# A nanobody interface on a fungal YCII-related protein

An arginine on a helix of the target, a YCII-related domain-containing protein from Agaricomycetes, offers a binder both a positive charge and a long aliphatic stem. The starting nanobody meets it with an aspartate and a tyrosine from CDR3, while CDR2 lies farther along the helix. All binding outcomes here rest on scoring predicted structures, so neither structures nor outcomes are measured.

Target sequence: MVAILLCLLPLPIYRTSTHPMSTPALHKYAVWAPDYADEGGLARRLSVRESHLVNAKRLIEAGVIKIGGALVEDGTEFTESPKMKGSLMVYEATSIDEVWKLIKEDIYYTSNVWDKERLQIFPFKVAVGA

Starting nanobody: QVQLVESGGGLVQAGGSLRLSCAASGRTFNLIGMGWFRQAPGKERDIVAAIRWDGGSAYYADSVKGRFTISRDNAKNTVYLQMNSLKPEDTAVYYCNAYSKDLSSGKLTDSWGQGTQVTVSS

The predicted pose of the binder on its target:
């Protein structure tokens, strides 16, 4: 049991409850989210991208998104306007169902940017990098 | 289905200006976003600019940034493309694109215009 001691005055040792509170371990999940490949797909992504980035920033600040970025067509990555074709992300969460809930709430999912039939989520065990 | 009608194309000398318009019409729909694409001869159709319909920022391809301005008139369901400092490489068929929700079915659809020719002479 850990006590936290905080003050110059004699305070009672403050104890948190040890009820059967379970904080499930956080785990990493890789999300591969290709966009729909139709001609309008990039325009859909762009028309909702600002709103997506607001939510992504919130999740990054909360420690939920650990890695995130746009996947681009090979050969366009160093141009001024890379041709975006999807997203790659690493989420940290207690379950894959929690990650699916967050993904399905994302405007890229609800606005048919991410291809719902190809989107994949897997638990991710880090081997290199930290 | 949303219908899109482009206008404002034509022939212009290099350094000149054109303004394209695209009006969206149809039964009971909400626009989510609109944009402009262009297709030069022998090339794929590529994005020029896009705008979110509910007040978001505009996006521009790097090749047109600073020269083209996309804007919208929500009351008319119309998007505009102000094209300034035109160059011969801007010569293309310009297509309007809209992403919308059909309010009766809830279906989300992309719609395309028929295109308007822009020709920039050197």
């Amino acid at each position: 049991m850990v006590a936290i001691l905080l003050c110059l005055l004699p305070l009672p040792i403050y104890r948190t409850s040890t009820h059967p509170m379970s904080t499930p371990a956080l785990h990493k999940y890789a999300v591969w989210a290709p966009d729909y490949a139709d001609e309008g797909g990039l325009a859909r992504r762009l028309s909702v991208r600002e709103s997506h980035l607001v939510n992504a920033k919130r999740l990054i600040e909360a420690g939920v998104i650990k890695i995130g970025g746009a996947l681009v067509e090979d050969g366009t990555e160093f141009t001024e306007s890379p041709k975006m074709k999807g997203s790659l992300m690493v989420y940290e969460a207690t379950s894959i169902d929690e990650v699916w809930k967050l993904i399905k709430e994302d405007i890229y999912y609800t606005s048919n940017v991410w291809d719902k039939e190809r989107l994949q989520i897997f638990p991710f065990k880090v081997a290199v990098g930290a | 289905q949303v219908q899109l009608v482009e206008s404002g194309g034509g022939l212009v000398q290099a350094g000149g200006s054109l303004r394209l318009s695209c009006a969206a019409s149809g039964r009971t729909f909400n626009l989510i976003g609109m944009g402009w694409f262009r297709q030069a001869p022998g090339k794929e159709r590529d994005i020029v600019a896009a705008i979110r319909w509910d007040g978001g920022s505009a996006y521009y391809a790097d090749s047109v940034k600073g020269r083209f301005t996309i804007s919208r008139d929500n009351a008319k369901n119309t998007v505009y493309l102000q094209m300034n400092s035109l160059k011969p490489e801007d010569t293309a068929v310009y297509y309007c694109n809209a992403y919308s929700k059909d309010l009766s079915s809830g279906k989300l659809t992309d719609s395309w215009g028929q295109g308007t020719q822009v020709t920039v002479s050197s």

Numbering is sequential along each chain and follows no antibody scheme. Each round edits the incumbent, the best design so far.

## The CDR loops along the helix

Round 1 combines I32Y and Y59H. In CDR1, Ile32 grazes target Val48, while Tyr59 of CDR2 packs against target Leu46. Introduce the pair and the result is a decline in predicted binding. The variant has no reliable pose. A smaller, more polar histidine may cover the leucine poorly, but the two edits cannot be separated.

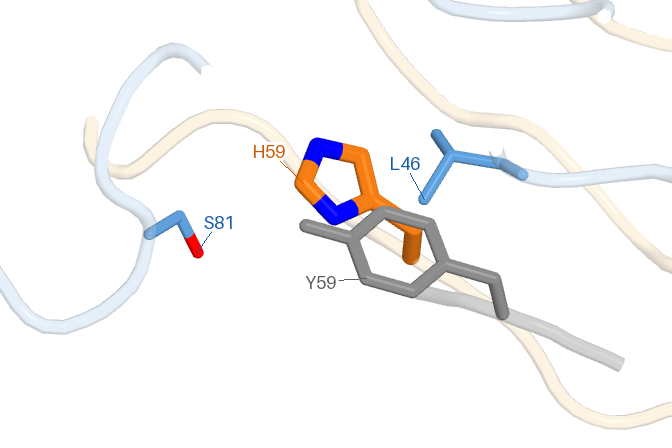
Y59H beside target Leu46 and Ser81, with the old side chain gray, the new one orange and target residues blue. The close-ups each come from a single predicted structure, whose polar contacts are dashed; the text follows the consensus of the predictions, so the two can differ.

Round 2 makes L108Q in CDR3, where the leucine brushes target Thr110 and Asn112. Set against the incumbent, the variant is predicted to be weaker. Its placement is uncertain, and such light contacts do little to explain the loss.

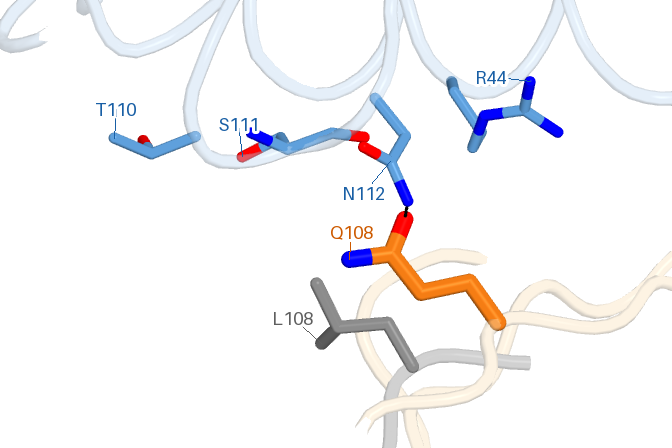
L108Q with target Arg44, Thr110, Ser111 and Asn112.

Round 3 pairs I51L with N97L. Ile51 of CDR2 has no consistent target contact, and Asn97 of CDR3 only skims target Ala43. Versus the incumbent, the pair is expected to bind worse. No dependable pose emerges, and the cause could lie with either edit.

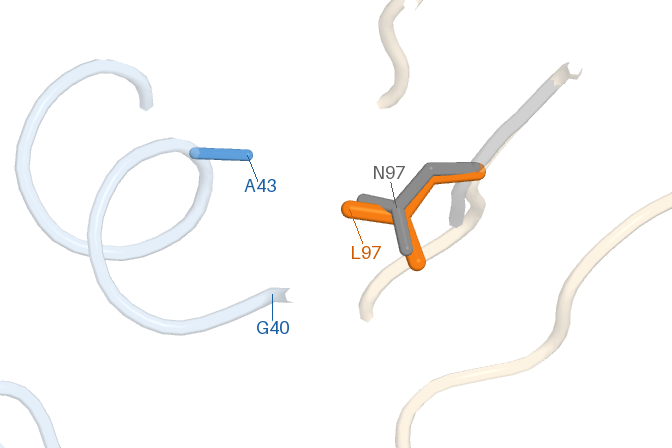
N97L, laid onto the earlier pose, with target Gly40 and Ala43.

Round 4 tests G33S in CDR1, where the glycine lightly touches target Ser47. The edit brings a decline in computed binding. The complex cannot be modelled with confidence, and one possibility is that even a small side chain crowds this position.

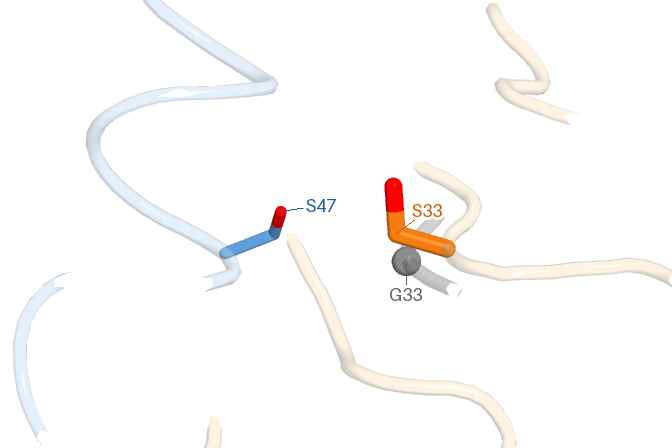
G33S next to target Ser47.

## Around target Arg44 and Glu50

Round 5 makes Y99L. This CDR3 tyrosine packs on target Arg44 and Ser111, and hydrogen-bonds to target Asn112 and the Ser111 backbone. Compared with the incumbent, the leucine variant is predicted to be weaker. It finds no convincing pose. Leucine lacks both the hydroxyl and the flat ring that can lie along an arginine, so either loss might matter.

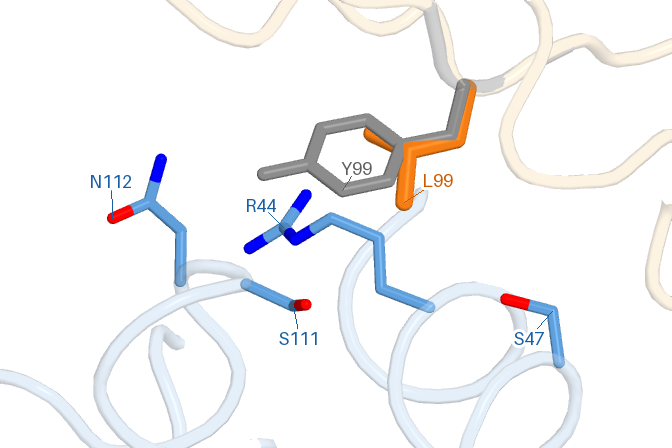
Y99L, laid onto the earlier pose, with target Arg44, Ser47, Ser111 and Asn112.

Round 6 joins Y59H to D110Y. Tyr59 rests on target Leu46, while Asp110 of CDR3 packs and forms a salt bridge with target Arg44, close to the like-charged target Asp38. The pair is predicted to bind worse than the incumbent. Its pose is unresolved. Giving up the salt bridge is a plausible cost, although the histidine could also be responsible.

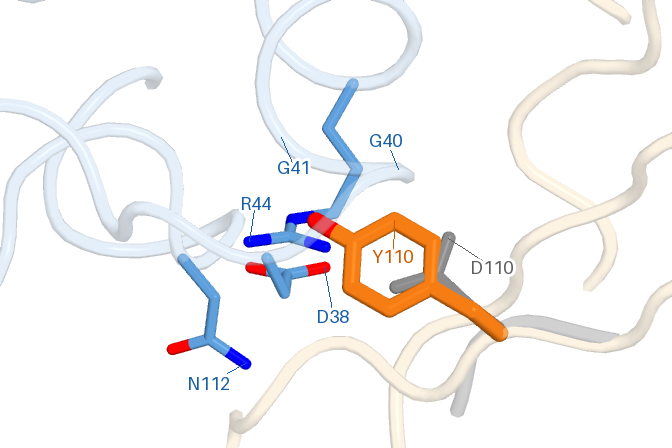
D110Y, laid onto the earlier pose, with target Asp38, Gly40, Gly41, Arg44 and Asn112.

Round 7 makes S57N in CDR2, where the serine hydrogen-bonds to target Glu50 through both backbone and side chain. Introduce it and there is no clear shift in predicted binding. Asn57 holds no steady target contact, which suggests that the serine's bonds contribute little at this stage. The starting design remains the incumbent.

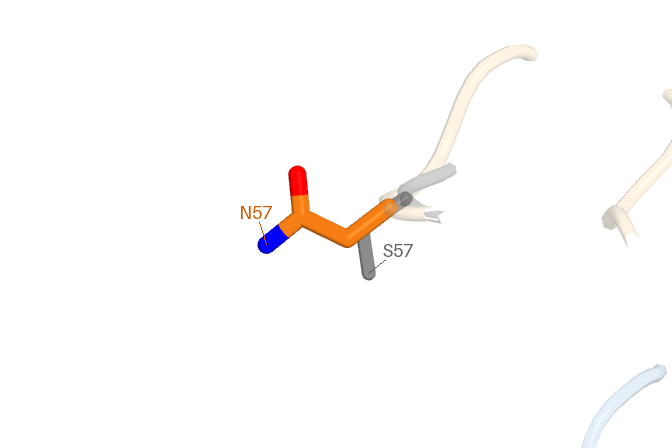
S57N, with the old binder laid onto the new pose and no target residue near enough to draw.

## CDR1 and CDR2 facing target Ser47

Round 8 tries G33R at the glycine that skims target Ser47. Against the incumbent, computed binding is weaker. No trustworthy pose is found. Like the serine before it, arginine may need room that this position lacks.

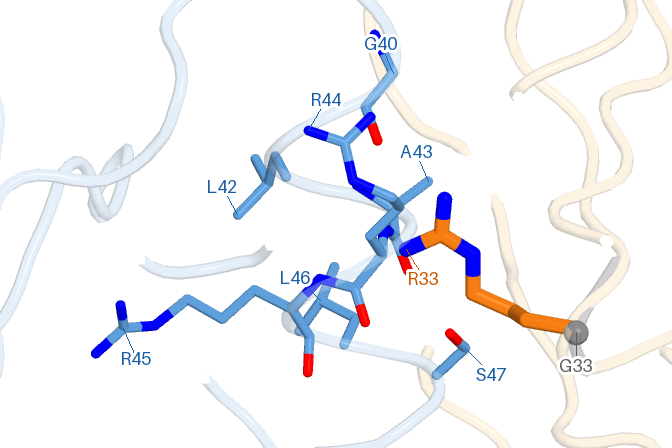
G33R, laid onto the earlier pose, with target Gly40, Leu42, Ala43, Arg44, Arg45, Leu46 and Ser47.

Round 9 makes R52G, removing a CDR2 arginine that packs on target Ser47. The variant is predicted to bind far better than the incumbent, and replaces it. Gly52 only just reaches the serine, and binder Asp110 loses its packing on target Arg44, so added contacts do not explain the gain. Probably the long, positive side chain is a poor fit against a helix that carries arginines of its own.

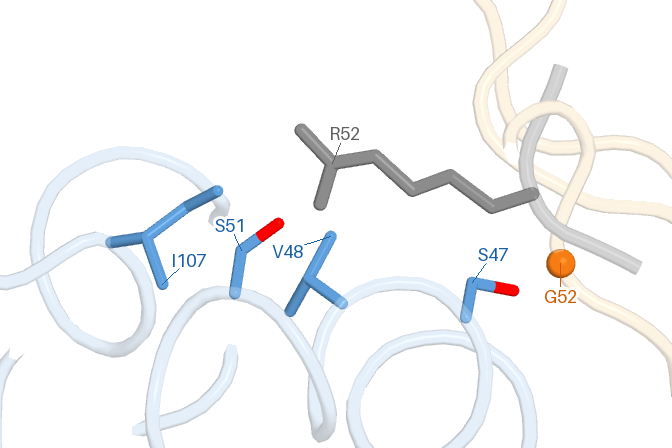
R52G with target Ser47, Val48, Ser51 and Ile107.

## The two flanks of the helix

Round 10 combines G55T and Y99F. Gly55 of CDR2 has no stable target contact, while Tyr99 packs on target Arg44 and Ser111 and hydrogen-bonds to the Ser111 backbone and Asn112. Together the edits bring an improvement in predicted binding, and both join R52G in the incumbent. Thr55 grazes target Glu50 and Ser51, Phe99 keeps the packing without the hydrogen bonds, and binder Leu108 now packs on target Ser111. This round alone cannot apportion the credit.

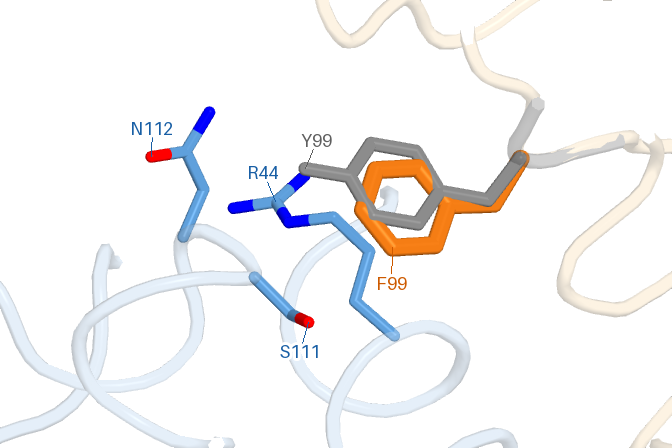
Y99F with target Arg44, Ser111 and Asn112.

Round 11 makes Y59K. The tyrosine now packs on target Leu46 and Ser81 and hydrogen-bonds to the backbone of the latter. Beside the incumbent, the lysine variant is predicted to be weaker. Lys59 keeps Leu46 but loses Ser81 and sits near target Arg49. Lost reach and charge repulsion are both likely costs.

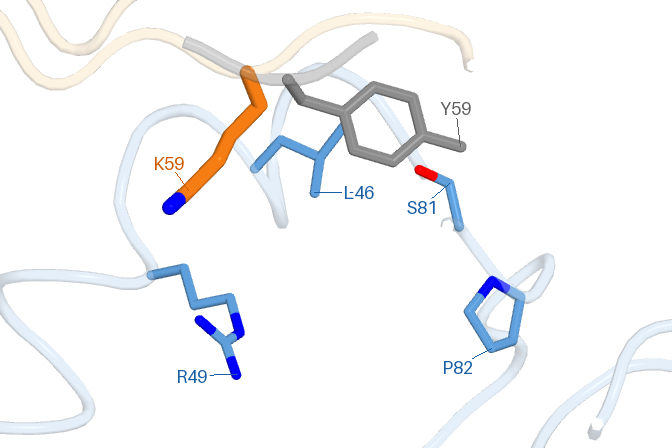
Y59K with target Leu46, Arg49, Ser81 and Pro82.

Round 12 tests L108P, replacing the leucine that packs on target Ser111. The variant is expected to bind worse than the incumbent. Pro108 merely brushes target Thr110 and Asn112. Elsewhere, binder Ala50 loses its packing on target Leu46, and binder Asp62 loses its packing and backbone hydrogen bond with target Glu80. Since glutamine also fares worse here, the leucine's hydrophobic bulk may help to seat the binder.

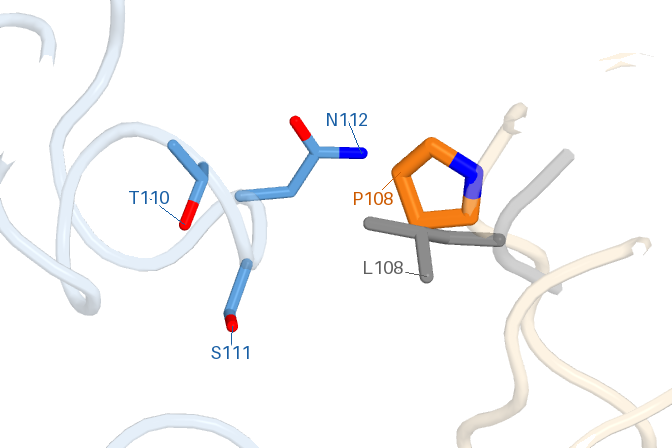
L108P with target Thr110, Ser111 and Asn112.

## The centre of the site

Round 13 makes G33D, again at the glycine in slight contact with target Ser47. Introduce it and predicted binding declines steeply. No reliable pose results. Neutral, positive and negative replacements all lose, which points to limited space or a backbone that needs glycine. Burying a carboxylate could add a further penalty.

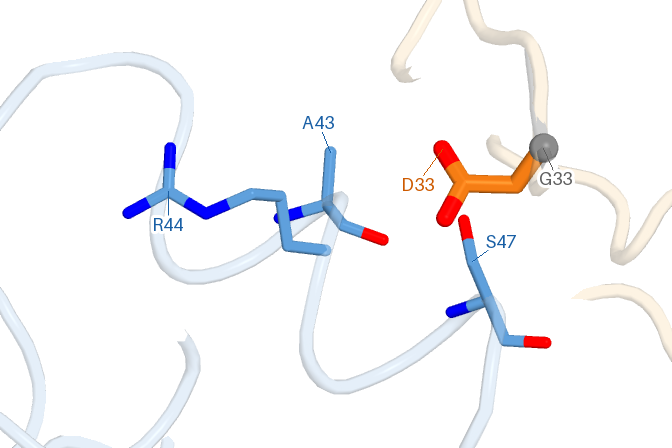
G33D, laid onto the earlier pose, with target Ala43, Arg44 and Ser47.

Round 14 applies F99Y to the ring that packs on target Arg44 and Ser111. Against the incumbent, predicted binding is about equivalent, and Phe99 stays. Tyr99 keeps the packing and restores the hydrogen bonds to target Asn112 and the Ser111 backbone, to no evident benefit. Given the leucine result, the aromatic ring appears to be what counts, and G55T is the likelier source of the gain in round 10.

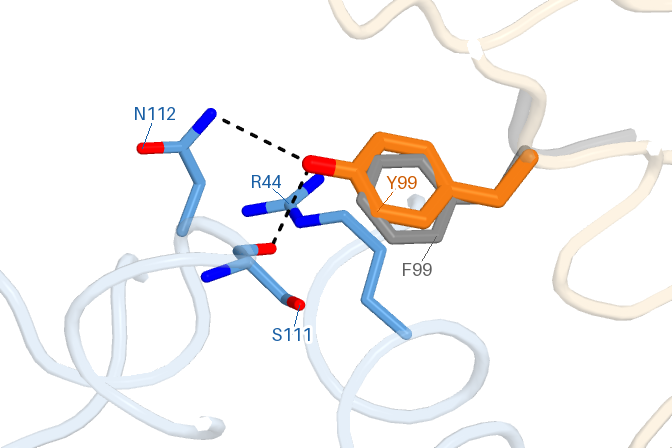
F99Y with target Arg44, Ser111 and Asn112.

Round 15 makes G52A, where the glycine scarcely meets target Ser47. The variant is predicted to bind better than the incumbent, and is adopted. Ala52 packs on the serine, and binder Thr55 gains a hydrogen bond to target Glu50. A methyl group seems to fill a space too small for arginine, and may also steady CDR2.

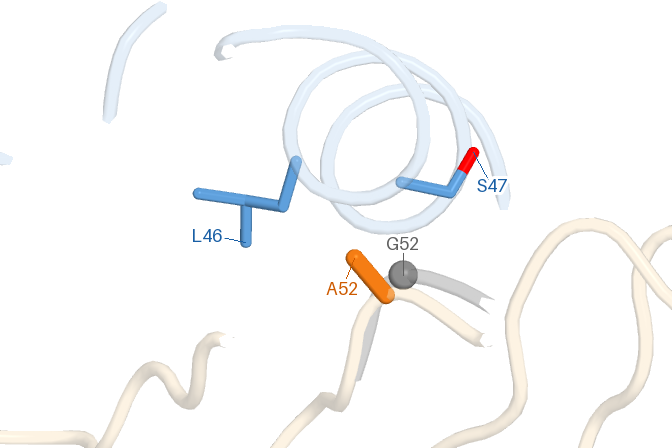
G52A with target Leu46 and Ser47.

## The assembled interface

The best design overall carries R52A, G55T and Y99F relative to the start. It is predicted to bind far better, and its interface is modelled with confidence.

Final nanobody: QVQLVESGGGLVQAGGSLRLSCAASGRTFNLIGMGWFRQAPGKERDIVAAIAWDTGSAYYADSVKGRFTISRDNAKNTVYLQMNSLKPEDTAVYYCNAFSKDLSSGKLTDSWGQGTQVTVSS

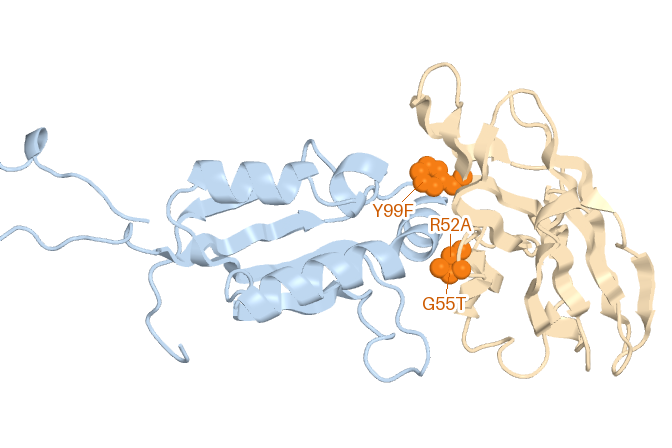
The final complex, with the target pale blue, the binder pale orange and side chains that differ from the start as orange spheres.

The predictions favor small binder residues opposite target Ser47, namely glycine at 33 and alanine at 52. They favor an aromatic ring at 99 against target Arg44 and Ser111, with or without a hydroxyl, and leucine at 108 beside it. Tyr59 is preferred for spanning target Leu46 and Ser81. Thr55 suits target Glu50, while position 57 accepts serine or asparagine.

Other modelled contacts are never tested individually. Binder Asp110, Arg45, Asp46 and Lys65 form salt bridges with target Arg44, Glu39, Lys83 and Glu80, respectively. Binder Phe37, Ile47 and Trp112 pack at the start of the helix, and binder Asp62 hydrogen-bonds to the target loop around Ser81.

The predictions argue against adding a side chain at binder position 33, especially aspartate, and against arginine at 52, lysine at 59, leucine at 99, and glutamine or proline at 108.